The target is S-adenosylmethionine decarboxylase proenzyme from Chrysiogenaceae.

Target sequence: MVHALAKHIIVEFYNCNPQIIGDVVLIQQHVEGAITFSTSSIEESFFQPTPENGANGTVITADIRVSIHTWPSHSYAAVDIFTPSNTIDPWLAYDYLKERLEAQYDSATELRRGQIKVGQGSPFQRSFL

Starting minibinder sequence: SKEKEEEMQEAVREILRLYRRVKRDPGDEEAADEVAELKERALEVAEEAPDDSKVQIAYDAFLFAADRIEEELRRARQ

The two are predicted to dock like this:
């Protein structure tokens, strides 16, 4: 039997609002908003402007992290959402960001990370205890 | 204030629990009243801390979740 240790969503947001995705402060606020669906407090939040007048940053909690890089001149944002928690729905954070960035089109791929055999004496199972 | 930040975070945790419940059972007849009660409490906290950015960010996420619950409940009645 194989279980995944984490969900990882790789997201493309197209035709976003350039005024929103070019505002580093507003992007930090939106990513922090997406993270509030975690049951943990924010451990780290780092954002900075890019040479292309966009935003680059990440917000981390114990239960979820979200990273973003925006290109206002292309109305595009690249987002990734990673959670090792079974109780966090990363698609809720995704939906929140889609709406707040005003993305007209989007593409997302969910990756199941850490596919580990359980109950077969795997080395991970021994080290997990 | 730290007190208002904690109050709003608790409201977010409560609305998330309700959201999960409605997703599993969209016919939950008690959920609409619970959303309304939570919205009143969250609004009061937000109005008492207008300059606290952490409270306002959490309130925005709260409203998003509340809207999603209300939409799910409306769809279930059609």

Every structure here is a computed model, and every binding outcome is a prediction from those models, not a measurement.

## Variant 1: position 64

Is p.Phe64Trp, in the binder's third helix, better, worse or the same for binding compared with the starting design?

Result: Better, by prediction. Phe64 lies against target Phe37, Leu92, Asp95, Tyr96 and Glu99. Tryptophan trades Leu92 for Arg100 and hydrogen-bonds to Glu99, so its larger ring and NH group plausibly suit this partly polar surface. Elsewhere, binder Gln9 gains a hydrogen bond to the target's Thr36 backbone, while binder Arg68 loses its salt bridge to target Asp95. This variant becomes the template, the best design so far, on which edits are made.

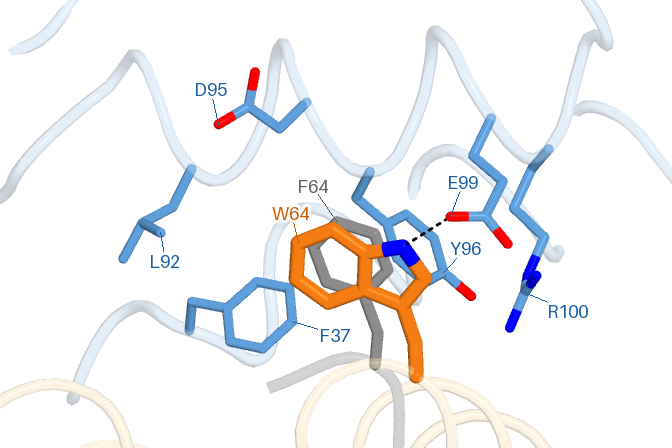
The p.Phe64Trp edit, with the old side chain gray, the new one orange, and target residues including Phe37, Tyr96 and Glu99 blue. The close-ups each come from a single predicted structure, whose polar contacts are dashed; the text counts only contacts that most of the models share.

## Variant 2: position 61

Is p.Ala61Leu, a turn earlier on that helix, an upgrade or a downgrade?

Result: A large predicted downgrade, and the template stays. Ala61 rests against target Phe37 and Tyr96, but with leucine the binder cannot be placed reliably. The branched side chain may fit poorly against those rings.

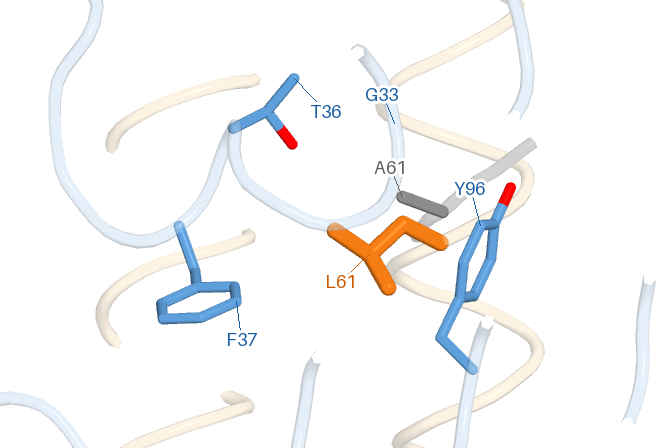
The p.Ala61Leu edit beside target Phe37 and Tyr96.

## Variant 3: positions 57 and 65

What is your verdict on p.Ile57Gln with p.Ala65Leu, both in helix 3: help, hindrance or neither?

Result: A predicted hindrance, so neither is kept. Ile57 leans on target Gln29 and Glu32; glutamine hydrogen-bonds to the Gln29 backbone and meets Glu32 and Gly33. Leu65 presses on target Phe37, which alanine only grazes, but binder Leu16 loses target Leu92. Added contacts need not improve a design, and either edit could be responsible.

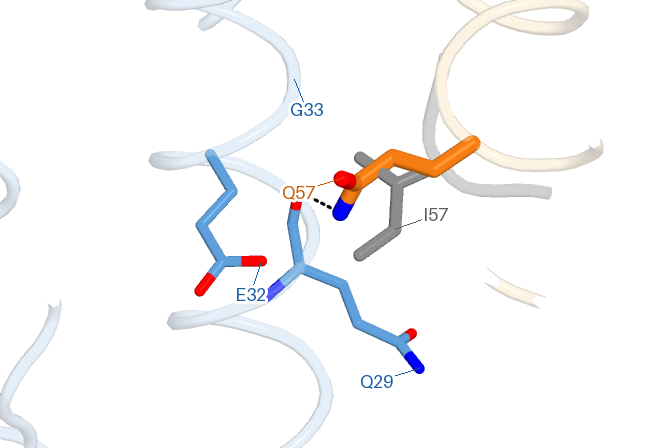
The p.Ile57Gln edit beside target Gln29, Glu32 and Gly33.

## Variant 4: position 13

Good or bad for binding: p.Arg13His, in helix 1?

Result: Neither good nor bad in the prediction, and the template is unchanged. Arg13 has no lasting target contact, whereas histidine hydrogen-bonds to the backbone of target Ser38. That bond may only repay the cost of displacing water.

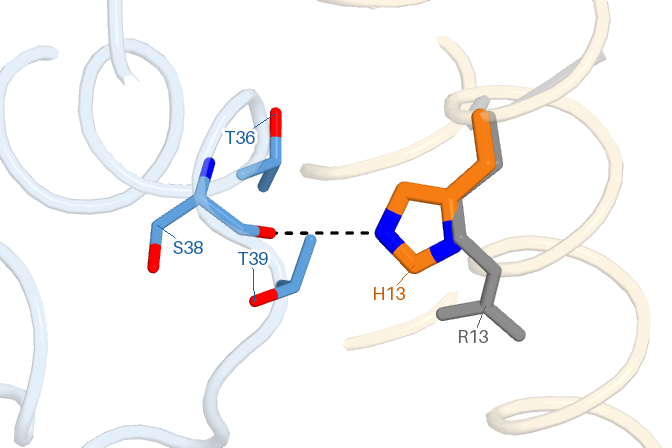
The p.Arg13His edit near target Thr36, Ser38 and Thr39.

## Variant 5: positions 58 and 61

Should the helix 3 pair p.Ala58His and p.Ala61Gly be avoided?

Result: Yes, predicted binding drops sharply. Position 58 only brushes target Thr36 either way. Glycine gives up alanine's packing against target Phe37 and Tyr96, and binder Trp64 loses target Arg100. Glycine may leave a gap and loosen the helix, though the histidine could also contribute.

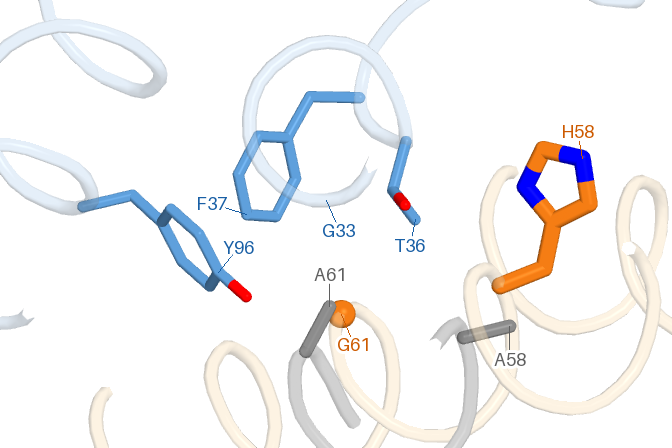
The p.Ala61Gly and p.Ala58His edits near target Thr36, Phe37 and Tyr96.

## Variant 6: positions 13 and 61

Is p.Arg13His with p.Ala61Phe better than the template, worse or the same?

Result: Better, as modelled, and both edits enter the template. Phe61 keeps alanine's contacts with target Phe37 and Tyr96 and adds Thr36, while His13 merely skims the target's Phe37 to Thr39 loop. Binder Trp64 shifts from target Phe37 to Leu92. Since p.Arg13His alone is neutral, phenylalanine probably drives the gain, perhaps because a flat ring fits where leucine does not.

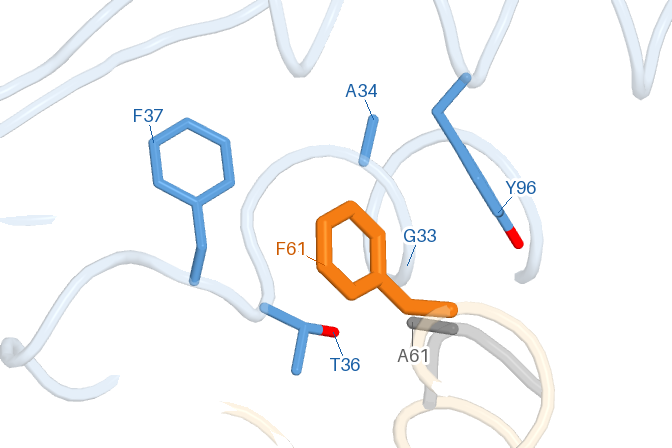
The p.Ala61Phe edit among target Thr36, Phe37 and Tyr96.

## Variant 7: positions 61 and 68

Is p.Phe61Tyr with p.Arg68Glu, both in helix 3, an upgrade or a downgrade?

Result: A steep predicted downgrade, and both are dropped. In the template, Phe61 occupies a largely nonpolar site and Arg68 forms a salt bridge with target Glu99. The variant yields no trustworthy bound arrangement. Burying a hydroxyl or bringing like charges together could each explain this.

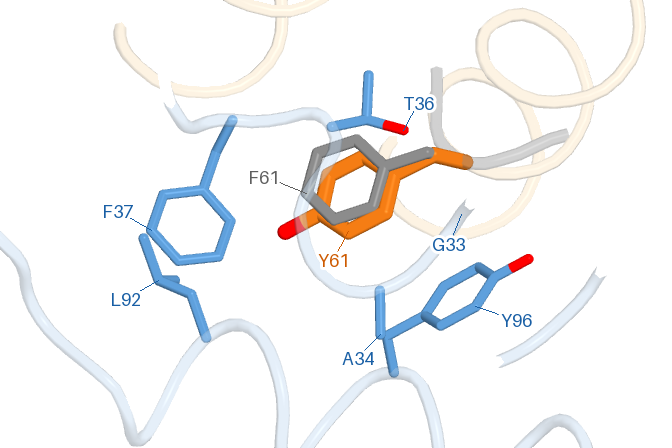
The p.Phe61Tyr edit among target Phe37, Leu92 and Tyr96.

## Variant 8: position 16

Would you call p.Leu16Ala, in helix 1, a help, a hindrance or neither?

Result: A predicted help, giving a new template. Leu16 sits against target Phe37 and Leu92, which alanine hardly reaches. However, binder His13 now meets target Phe37 and hydrogen-bonds to the Ser38 backbone, and binder Tyr19 settles onto target Leu92. The smaller residue may let its neighbours approach more closely.

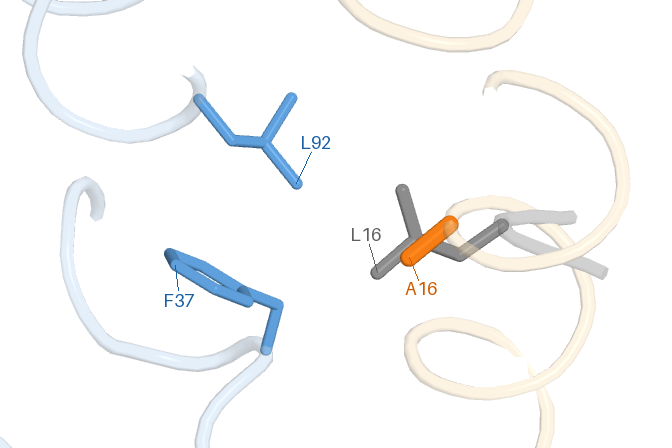
The p.Leu16Ala edit facing target Phe37 and Leu92.

## Variant 9: positions 9 and 16

Good or bad for binding: p.Gln9Ile with p.Ala16Gly, both in helix 1?

Result: Very bad, by prediction, so the template stands. Gln9 hydrogen-bonds to the backbone of target Thr36 and Ser38, which isoleucine's side chain cannot do. Glycine loses even alanine's light contacts and may destabilize the helix. The two effects cannot be separated here.

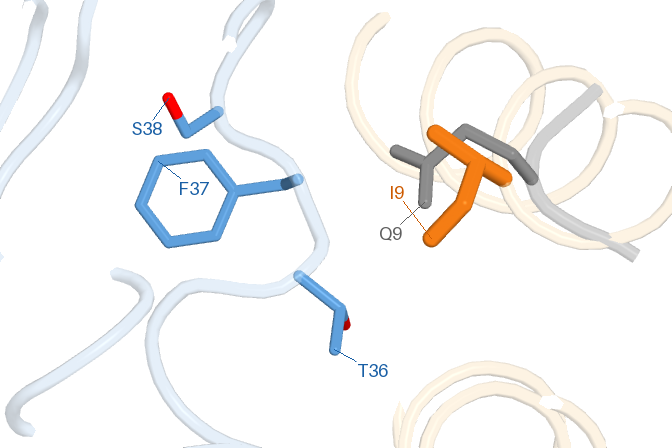
The p.Gln9Ile edit beside target Thr36, Phe37 and Ser38.

## Variant 10: positions 60 and 61

Should p.Asp60Phe with p.Phe61Met, in helix 3, be avoided?

Result: Yes, expected binding falls a long way. In the template, Asp60 hydrogen-bonds to target Tyr96 and pairs with the charge of Arg100, while Phe61 nestles among target Gly33, Phe37, Leu92 and Tyr96. With both the charge and that ring replaced, no dependable complex emerges.

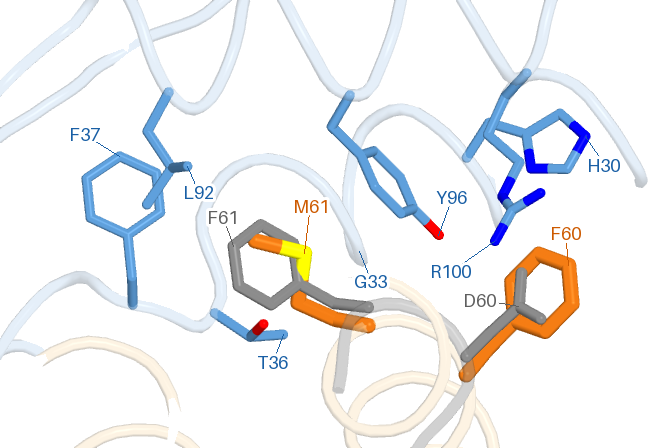
The p.Asp60Phe and p.Phe61Met edits near target Phe37, Tyr96 and Arg100.

## Variant 11: position 61

Is p.Phe61Leu alone better than the template, worse or the same?

Result: Far worse in the prediction, so Phe61 stays. As in variant 2, leucine leaves the binder without a convincing placement. Hydrophobicity alone seems insufficient beside target Phe37 and Tyr96.

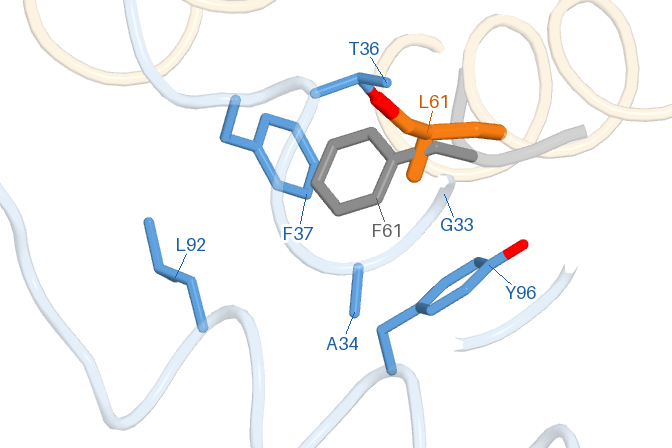
The p.Phe61Leu edit among target Gly33, Phe37 and Tyr96.

## Variant 12: positions 13 and 62

Upgrade or downgrade: p.His13Arg in helix 1 with p.Phe62Val in helix 3?

Result: A large predicted downgrade, and neither is kept. Arginine loses histidine's hold on target Phe37 and Ser38, only grazing Thr39. Position 62 has no consistent target contact either way, but binder Phe61 loses target Gly33. Because arginine and histidine perform alike in variant 4, Phe62 may matter by supporting the binder's fold, although His13 may also count for more in this template.

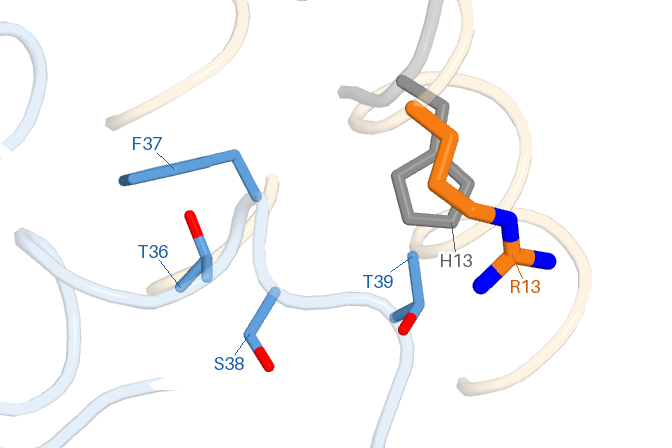
The p.His13Arg edit beside target Phe37, Ser38 and Thr39.

## Variant 13: positions 13 and 19

What is your verdict on p.His13Tyr with p.Tyr19Val, both in helix 1: help, hindrance or neither?

Result: Neither, really, for predicted binding, and the template stays. Tyr13 extends histidine's contacts, lying along target Phe37, Ser38 and Thr39 and hydrogen-bonding to the backbone of the latter two. Val19 loses tyrosine's hydrogen bond to target Asp95 and most of its contact with Leu92. A gain and a loss may cancel.

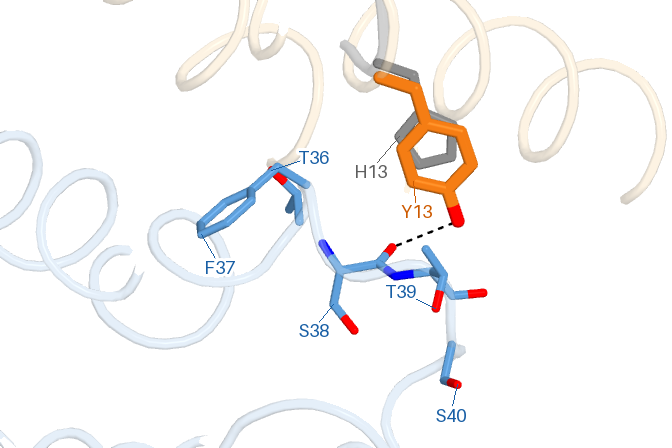
The p.His13Tyr edit along target Thr36 to Ser40.

## Variant 14: positions 57 and 60

Good or bad for binding: p.Ile57Gln with p.Asp60His?

Result: Very bad, as computed, so both are discarded. Gln57 loses isoleucine's packing against target Gln29 and Glu32, and His60 loses aspartate's bonds to target Tyr96 and Arg100, plausibly for want of a negative charge. New contacts from binder Arg20 to target Thr87 and Asp89 do not compensate.

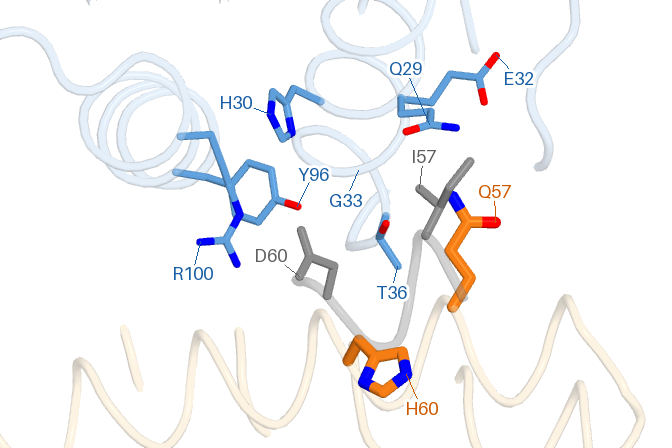
The p.Ile57Gln and p.Asp60His edits near target Gln29, Glu32, Tyr96 and Arg100.

## Variant 15: position 61

Should p.Phe61Met on its own be avoided?

Result: Yes, predicted binding drops heavily. Methionine still reaches target Phe37, Leu92 and Tyr96 but loses Gly33, and binder Asp60 loses its backbone hydrogen bond with target Arg100. A flexible chain probably fills this site less well than a rigid ring.

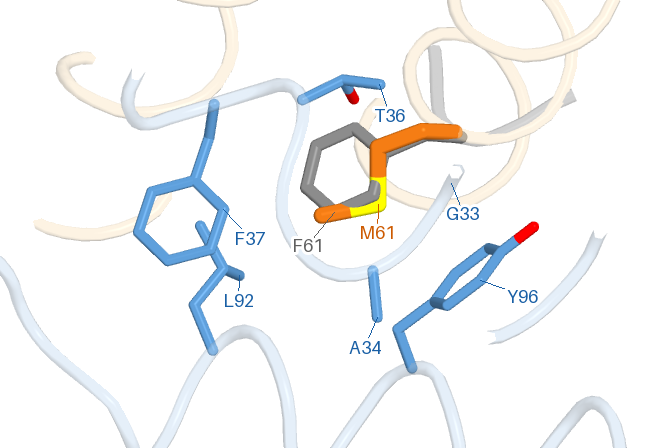
The p.Phe61Met edit among target Gly33, Phe37, Leu92 and Tyr96.

## Variant 16: position 61

Can you tell me whether p.Phe61Val is better than the template, worse or the same?

Result: Far worse, by prediction, and it is not kept. Valine retains target Gly33, Phe37 and Tyr96 but misses Leu92. Binder Ile57, Asp60 and Trp64 also lose contacts, suggesting that this short, branched residue alters how helix 3 sits.

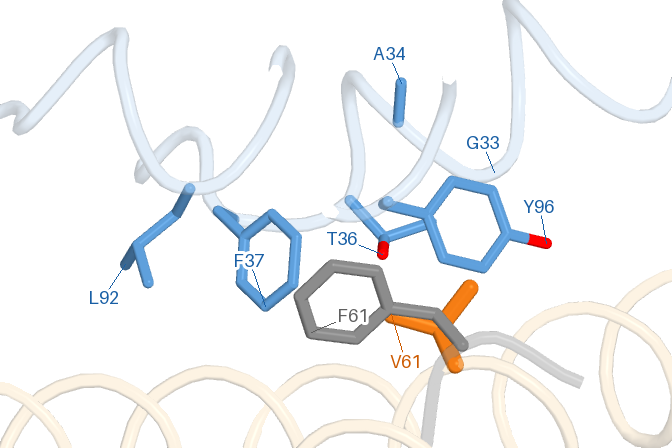
The p.Phe61Val edit among target Gly33, Phe37, Leu92 and Tyr96.

## What does this target want?

The best design is variant 8, which carries p.Arg13His, p.Leu16Ala, p.Ala61Phe and p.Phe64Trp. Its interface is confidently modelled, and it is predicted to bind far better than the start.

Final sequence: SKEKEEEMQEAVHEIARLYRRVKRDPGDEEAADEVAELKERALEVAEEAPDDSKVQIAYDFFLWAADRIEEELRRARQ

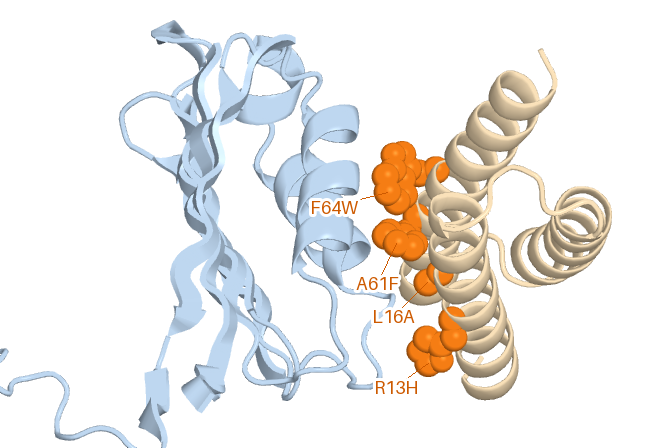
The final complex, with the target pale blue, the binder pale orange and the changed side chains as orange spheres.

The predictions favor an aromatic centre on binder helix 3: phenylalanine at 61 against target Gly33, Phe37, Leu92 and Tyr96, and tryptophan at 64, combining packing with a hydrogen bond to target Glu99. Around it, the best design keeps nonpolar Ile57, acidic Asp60 facing target Arg100, and basic Arg68 facing target Glu99, though these are tested only in paired edits.

On binder helix 1, the predictions favor alanine over leucine at 16. More tentatively, they favor hydrogen-bonding side chains: Gln9 and His13 for the backbone of the target's Thr36 to Ser38 loop, and Tyr19 for target Asp95.

They argue most clearly against leucine, methionine or valine at binder position 61. Paired edits also caution against tyrosine there, glycine at 16 or 61, and removing Phe62 or the charges that complement the target.